The target was the PepSY domain-containing protein from Thermoplasma, possibly just one domain of it.

Target sequence: MERDEAISKITDDLKKRYSDLKFIGADSLKHDDTLKEYSIIVKYKVRNEDRATVYYFDESGKILRHFNL

Starting antibody Fv, numbered sequentially along each chain (H: heavy, L: light, no prefix for target residues): VH: QVQLKQSGPGLVAPSQSLSITCTVSGFSLTSSDVSWVRQPPGKGLEWLGVIFTEDYALYNSALKSRLTISKDNSKSQVFLKMNSLQSEDTARYYCASDVGLLVPLAYWGQGTSVTVSA VL: DVLMTQSPLSLPVSLGDQASISCRSSQSLQTSNGKSFLEWYLQKPGQSPKLLIYKASNRFSGVPNRFSGSGSGTDFTLKISRVEAEDLGVYYCFQSLYDSFTFGGGTKLEIK

Predicted structure:
Amino acid sequence: MERDEAISKITDDLKKRYSDLKFIGADSLKHDDTLKEYSIIVKYKVRNEDRATVYYFDESGKILRHFNL
Amino acid sequence: QVQLKQSGPGLVAPSQSLSITCTVSGFSLTSSDVSWVRQPPGKGLEWLGVIFTEDYALYNSALKSRLTISKDNSKSQVFLKMNSLQSEDTARYYCASDVGLLVPLAYWGQGTSVTVSA
Amino acid sequence: DVLMTQSPLSLPVSLGDQASISCRSSQSLQTSNGKSFLEWYLQKPGQSPKLLIYKASNRFSGVPNRFSGSGSGTDFTLKISRVEAEDLGVYYCFQSLYDSFTFGGGTKLEIK
């Protein structure tokens, strides 16, 4: 999967939970060859508060899990 | 050979802060996550938090306001700081790492005993 | 938080017995790709915990094949086919799918 594809999926997922989402940026997309997973950290604002979340994807680009940092 | 070694104070006064250092060898903190876990005497394991390769941390929600996990990749060191200690914070504190692998808490330090007493 | 319930709390055995330890989670630990985010650890007396089983059923390096993990979703089992003295201690299950990550309460494997 590509970094821009991951960011798009994450933004869509976050917008389901936060109506006032403001995307700020993302780190590099990482791939773990052993787990066959991608991960990326995104940074954004909700209610004017800075937040960061790590998302994990399978090889097909499906969201597996995420954690608020 | 993978090793995690811990150092820090054994005795802490109530309301003071705890600082523990975990020094790792045999792997790189740039490719591995490190977690902190504690165990009160005679009780079970409690996960405290994890620091990711990008210096972001995730914390046990019940303790989040009192915890800071940080690291220095060049020194192979991970740091736990906990504020406002009380007697219930008496425990053995461990660091553990996935060592760039599939599995959380794959390798553990020997732990350090921390006693909070007046 | 995901509640991890282990049973029994104490499991007295004779050496050579089969042992079976249960872990139940309050939420499914299975992701869409079929993996369950459940680990098993053993803490022998006076020692740090050691990883036995990862992702419900995979033995970690150096773990004897008398240990096996099974289950998925919310119900997990660790089995020891023939208990040896070095297997005595407290067994913990652990989940890392949902924050905060959580351990089960432990199961003490001890001699009758």
């Amino acid at each position: 999967m590509e970094r821009d594809e991951a960011i798009s999926k994450i933004t869509d997922d976050l917008k389901k939970r936060y109506s006032d989402l403001k995307f700020i940026g993302a780190d590099s997309l990482k791939h773990d060859d052993t787990l066959k997973e991608y991960s990326i950290i995104v940074k954004y604002k909700v209610r004017n508060e800075d937040r960061a979340t790590v998302y994990y994807f399978d090889e097909s680009g499906k969201i597996l899990r995420h954690f608020n940092l | 050979q993978v090793q995690l070694k811990q150092s820090g104070p054994g005795l802490v006064a109530p309301s003071q802060s705890l600082s523990i250092t975990c020094t790792v060898s045999g792997f790189s903190l740039t490719s591995s996550d490190v977690s902190w876990v504690r165990q009160p005497p005679g009780k079970g394991l409690e996960w405290l938090g994890v620091i990711f390769t990008e210096d972001y941390a995730l914390y046990n929600s019940a303790l989040k306001s009192r915890l800071t996990i940080s690291k220095d990749n060049s020194k192979s060191q991970v740091f736990l700081k906990m504020n406002s200690l009380q007697s219930e914070d008496t425990a053995r504190y461990y660091c553990a790492s996935d060592v760039g692998l599939l599995v959380p808490l794959a390798y553990w330090g020997q732990g350090t005993s921390v006693t909070v007493s007046a | 938080d995901v509640l991890m319930t282990q049973s029994p709390l104490s499991l007295p055995v004779s050496l050579g017995d089969q042992a079976s330890i249960s872990c139940r989670s309050s939420q499914s630990l299975q992701t869409s790709n079929g993996k369950s985010f459940l680990e098993w650890y053993l803490q022998k007396p006076g020692q740090s915990p050691k990883l036995l089983i990862y992702k419900a059923s995979n033995r970690f390096s150096g773990v004897p094949n008398r240990f096996s993990g099974s289950g998925s979703g919310t119900d997990f089992t660790l089995k020891i086919s023939r208990v040896e003295a070095e297997d005595l201690g407290v067994y913990y299950c652990f989940q890392s799918l949902y924050d905060s990550f959580t351990f089960g309460g432990g199961t003490k494997l001890e001699i009758k």

All structures and binding effects here were computed, not observed in experiments.

In the first trial, with L:S32→D and L:K35→I in CDR-L1, the predicted association with the target deteriorated. L:S32 had only grazed target K62 and I63, while L:K35 had hydrogen-bonded to the backbone of target L35. An isoleucine side chain cannot make that bond, which may have mattered. However, the variant had no reliable pose, and neither substitution was tested alone. The starting design was kept.

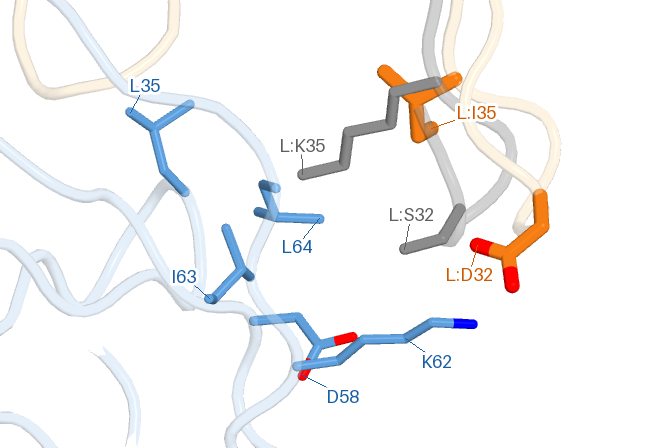
L:S32→D and L:K35→I laid onto the earlier pose near L35, D58, K62, I63 and L64, with old side chains gray, new ones orange and target residues blue. Throughout, dashed lines are the polar contacts of just the one model drawn; the description keeps to bonds found in a majority of the models.

When the binder underwent H:Y56→F in CDR-H2 and L:Y98→W in CDR-L3, the complex was expected to form less readily. H:Y56 had packed against I41, K43, A52 and L69 and hydrogen-bonded to K43, whereas L:Y98 had just brushed F67. Phenylalanine keeps the ring but lacks the hydroxyl, and tryptophan needs more room. Either could have been costly, and no dependable pose emerged to tell them apart.

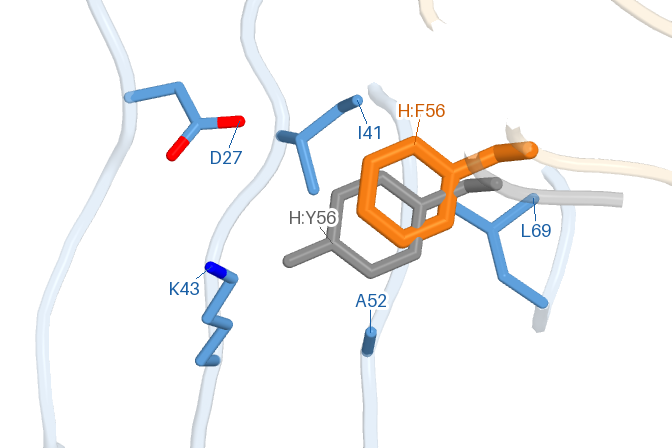
H:Y56→F with target D27, I41, K43, A52 and L69.

The effect of L:F101→M, in CDR-L3, was to reduce predicted target engagement. The phenylalanine had rested against target F67, and the variant could not be placed with confidence. Methionine is also hydrophobic, but a flexible chain is probably a poor replacement for a flat ring beside another aromatic.

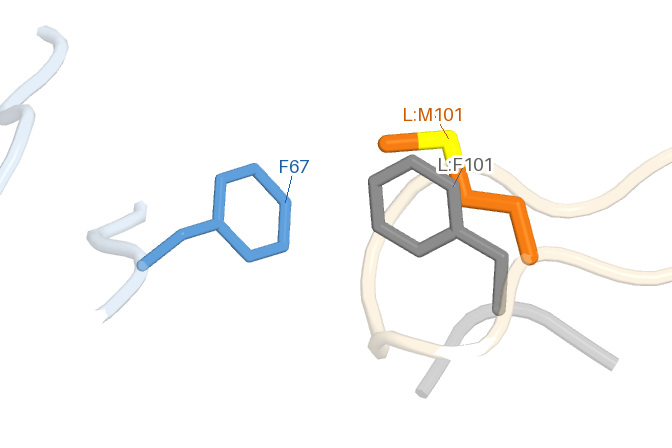
L:F101→M beside target F67.

For L:L97→I, also in CDR-L3, the computed consequence was a loss in complex formation. The leucine had packed against R65, whose long side chain offers some nonpolar surface. The variant's pose was uncertain, but isoleucine branches closer to the backbone, so shape may have counted here as well as hydrophobicity.

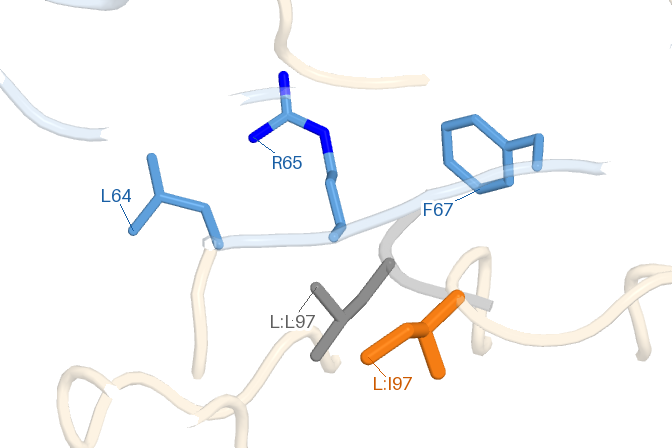
L:L97→I with target L64, R65 and F67.

Modelling H:E54→G, in CDR-H2, gave impaired binding. The glutamate had lain against I41, and no trustworthy pose was found without it. Glycine removes that packing surface and loosens the loop, either of which might explain the result. None of the substitutions up to this point was kept.

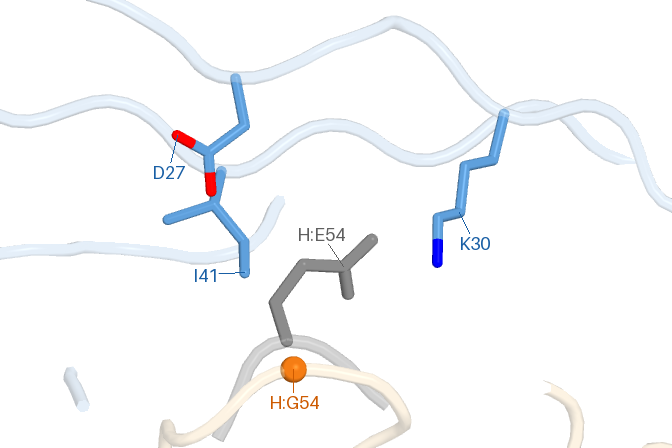
H:E54→G laid onto the earlier pose near target D27, K30 and I41.

As for L:F37→Y, in CDR-L1, predicted binding improved. The phenylalanine had packed against R65, and tyrosine kept that contact while adding a hydrogen bond to target E37. Elsewhere, L:Y54 came to rest on T34 and L:K55 on L35. The hydroxyl apparently supplied a partner for a nearby carboxylate without sacrificing the ring's packing. This became the best design so far.

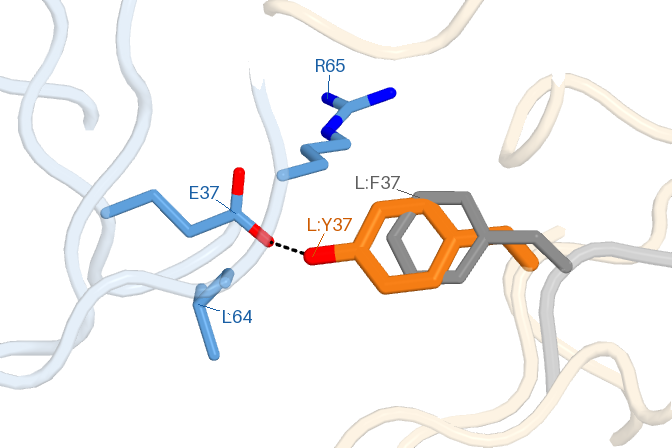
L:F37→Y with target E37, L64 and R65.

With H:L101→G in CDR-H3, the modelled association improved. The leucine had made only glancing contact with D32 and L35, and glycine still grazed L35, so the main changes were elsewhere. L:Y37 gained a hydrogen bond to R65, and L:D99 gained one to the backbone of N68. H:E54 traded its position beside the like-charged D27 for packing on K30, while H:Y56 stopped packing on K43. Removing a bulky, little-used side chain may have let the binder settle better. The glycine was carried forward along with L:Y37.

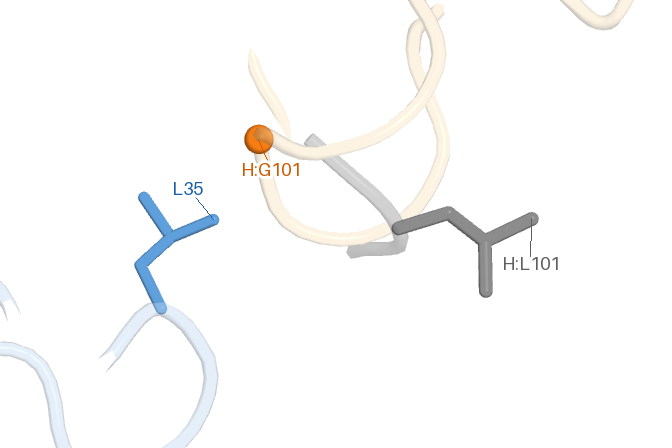
H:L101→G near target L35, with the old binder laid onto the new pose.

When the binder underwent H:G101→N and L:D99→V, in the two CDR3 loops, the complex was expected to form about as readily as with the best design so far. The asparagine packed on T34, and the valine kept the aspartate's contact with F67 but lost the bond to N68. H:T53 gained a hydrogen bond to K30, while H:E54 moved from K30 back beside D27. The substitutions may each have been harmless or may have cancelled out, and neither was kept.

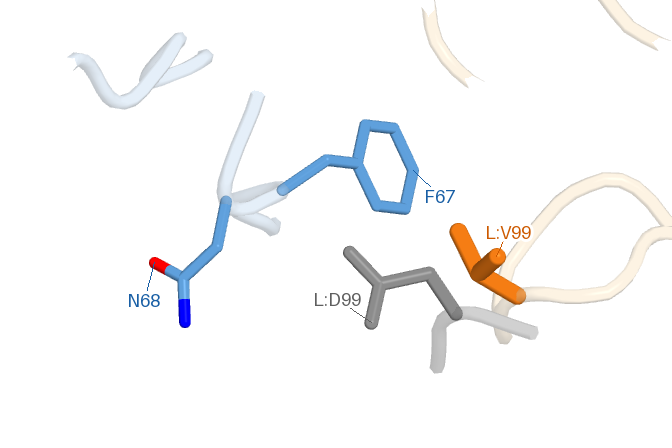
L:D99→V with target F67 and N68.

The effect of H:E54→D together with L:L97→I was a large drop in predicted engagement. The original residues had packed on K30 and R65 respectively, and the variant had no credible pose. Aspartate retains the charge with a shorter reach, but L:L97→I had already fared poorly alone, so the aspartate's share of the loss was unclear.

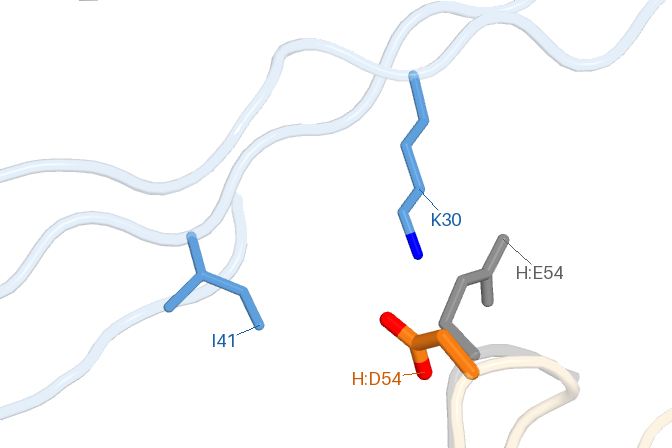
H:E54→D laid onto the earlier pose near target K30 and I41.

For L:T31→Y, in CDR-L1, the computed consequence was a severe loss in complex formation. The small threonine had sat against L64. A tyrosine ring may simply have been too big for that spot, though there was no reliable pose in which to check for a clash.

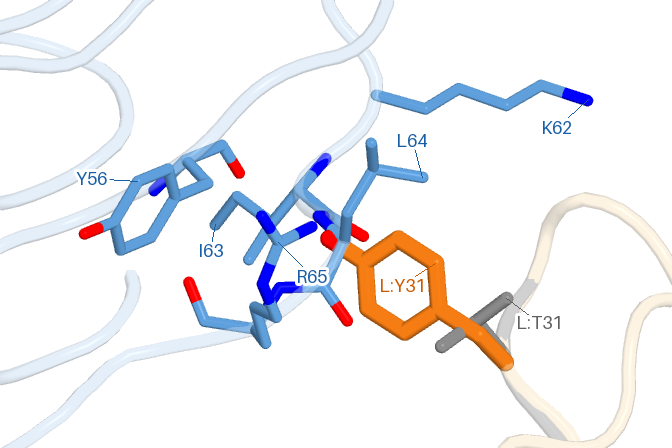
L:T31→Y laid onto the earlier pose near target Y56, K62, I63, L64 and R65.

Modelling H:F52→L, in CDR-H2, gave weaker binding. In the best design so far, the phenylalanine only skimmed target Y56 and F67, and the leucine only skimmed L69. The bond from L:D99 to N68 disappeared, although H:T53 bonded to K30, L:K35 bonded to the L35 backbone and H:L102 packed on T34. These contacts did not readily explain the decline. Perhaps the ring helped to hold its neighbours in place.

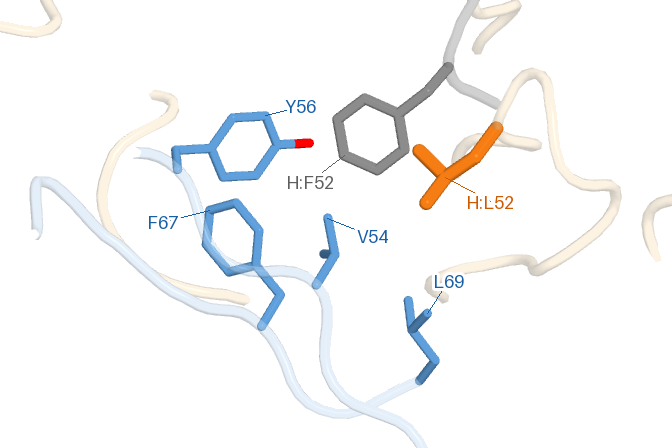
H:F52→L with target V54, Y56, F67 and L69.

As for L:N33→M, in CDR-L1, predicted binding suffered badly. The asparagine had packed on L64, and the variant could not be positioned with any certainty. A hydrophobic residue might look like a natural partner for leucine, but the short polar side chain may have fitted better or supported the loop's shape.

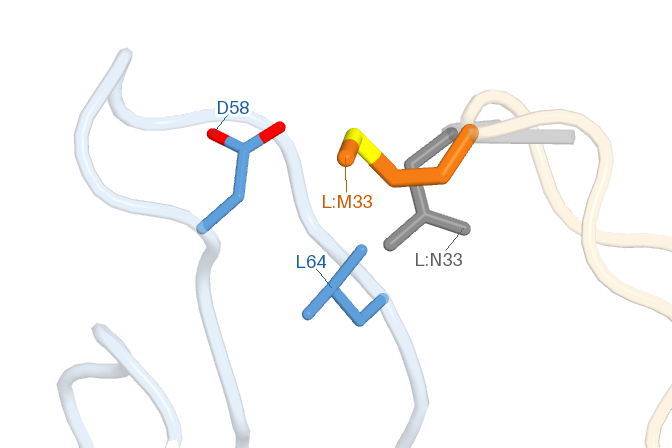
L:N33→M laid onto the earlier pose near target D58 and L64.

With H:Y56→Q, the modelled association deteriorated. At this stage, the CDR-H2 tyrosine packed on I41, V54 and L69 and hydrogen-bonded to the target's own Y56. Glutamine retained only the I41 and L69 contacts. The L:D99 bond to N68 was also lost, while H:T53 gained one to K30. Together with the earlier phenylalanine variant, this suggested that both ring and hydroxyl were useful, though that trial had included another substitution.

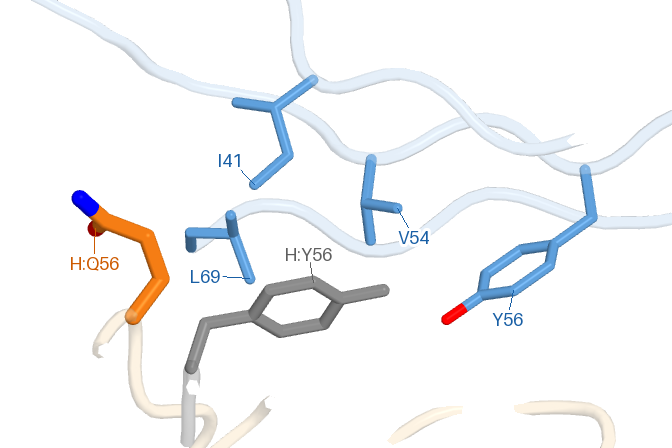
H:Y56→Q with target I41, V54, Y56 and L69.

When the binder underwent H:V99→D and H:V103→L in CDR-H3, the complex was expected to form much more readily. Neither valine had made a lasting contact with the target. The pose shifted, and H:L103 packed on L35 as H:L102 left it. H:D33 formed a salt bridge with K30, and H:Y56 gained packing on K43 and A52, while the H:E54 contact with K30 and the L:D99 bond to N68 were lost.

H:D99 itself ended up near the like-charged D32, which would ordinarily be unfavorable. The benefit may therefore have come from the longer leucine's reach, a reshaped loop or both, but neither substitution was isolated. Both were carried into the new best design so far.

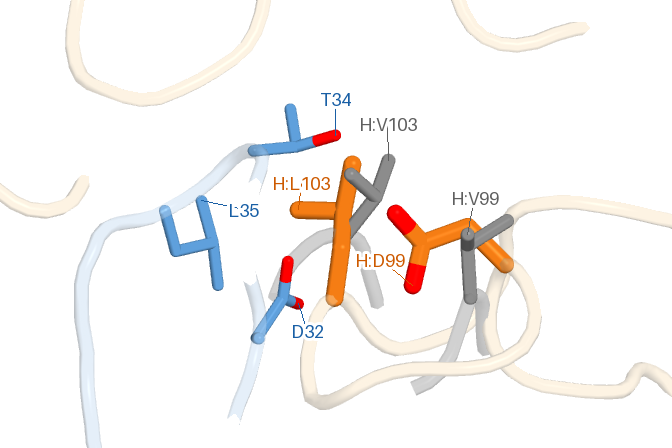
H:V99→D and H:V103→L near target D32, T34 and L35, with the old binder laid onto the new pose.

The effect of H:L102→E, in CDR-H3, was reduced predicted engagement. In the shifted pose, the leucine had nestled among K30, D32, E37, Y38, S39 and target Y56, with its backbone hydrogen-bonded to D32. Glutamate kept that bond but packed only on D32, L35 and Y56. K30 also switched its salt bridge from H:D33 to H:E54. A carboxylate was probably ill suited to a site flanked by D32 and E37, which the uncharged leucine could fill without repulsion.

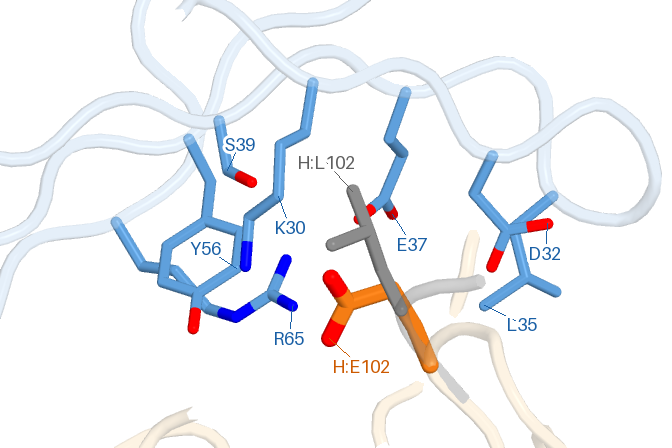
H:L102→E with target K30, D32, L35, E37, S39, Y56 and R65.

For H:G101→Y, the computed consequence was a large loss in complex formation. Tyrosine packed on D32, which the glycine had hardly reached. H:E54 gained contacts with D27 and I41 and a salt bridge with K30, while H:Y56 lost its packing on K43. The added contacts did not account for the outcome. Since glycine had beaten leucine here, and asparagine had been tolerated in an earlier paired trial, bulk at this point in CDR-H3 seemed the likely problem.

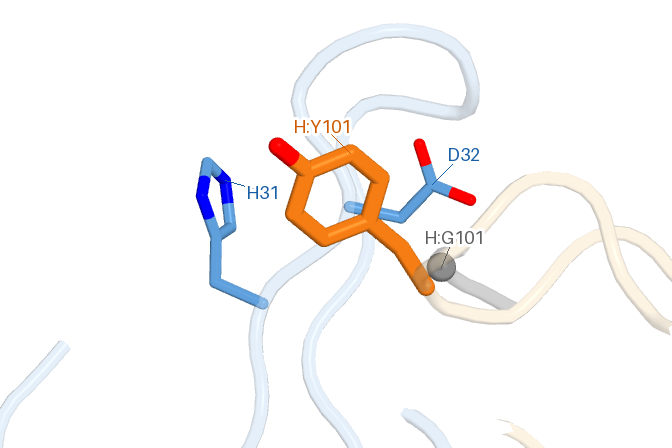
H:G101→Y with target H31 and D32.

Modelling L:S96→T, in CDR-L3, left binding essentially unaltered. Serine had lightly touched R65 and F67, whereas threonine hydrogen-bonded to R65 through both backbone and side chain. H:T53 and H:E54 also engaged K30, and H:D99 moved away from D32. However, H:L102 lost its backbone bond to D32 and H:Y56 its packing on K43. Gains and losses may have balanced, and the serine stayed.

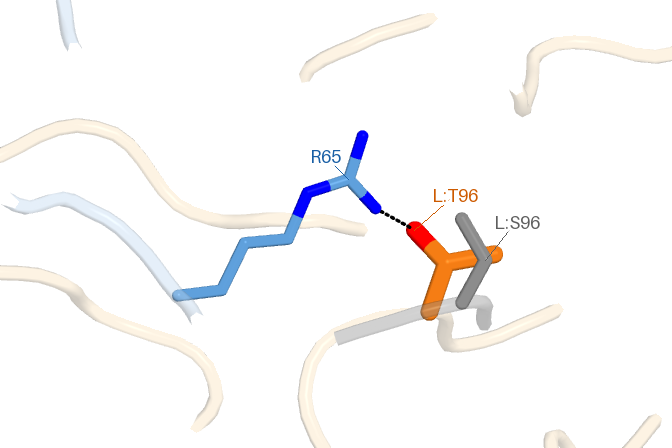
L:S96→T beside target R65.

The best design overall carried L:F37→Y, H:L101→G, H:V99→D and H:V103→L. It was predicted to bind far better than the starting design, and its interface was modelled with confidence.

Final sequence: VH: QVQLKQSGPGLVAPSQSLSITCTVSGFSLTSSDVSWVRQPPGKGLEWLGVIFTEDYALYNSALKSRLTISKDNSKSQVFLKMNSLQSEDTARYYCASDDGGLLPLAYWGQGTSVTVSA VL: DVLMTQSPLSLPVSLGDQASISCRSSQSLQTSNGKSYLEWYLQKPGQSPKLLIYKASNRFSGVPNRFSGSGSGTDFTLKISRVEAEDLGVYYCFQSLYDSFTFGGGTKLEIK

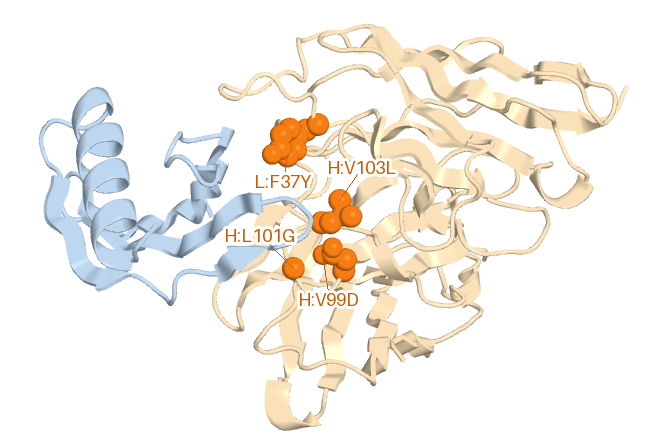
The whole final complex, with the target pale blue, the binder pale orange and the side chains that differ from the start shown as orange spheres.

For this target, the predictions favored hydrophobic and aromatic side chains covering the strands. These were tyrosine at H:56 over I41, K43, A52 and L69, phenylalanine at H:52 by V54 and L69, and phenylalanine at L:101 against F67, which H:L58 also contacted. At R65, they favored leucine at L:97 and a tyrosine at L:37 that could also hydrogen-bond to E37. In CDR-H3, they favored glycine at H:101 and leucine at H:102 between D32 and E37, along with the pairing of H:D99 and H:L103, which placed a leucine on target L35. K30 offered a salt bridge to an acidic residue, H:D33 in the final design.

The predictions argued against bulk at H:101, larger side chains at L:31 and L:33 beside L64, a negative charge at H:102, and stripping H:54 down to glycine. They also disfavored giving up the rings at H:52, H:56 and L:101, or exchanging L:L97 for isoleucine.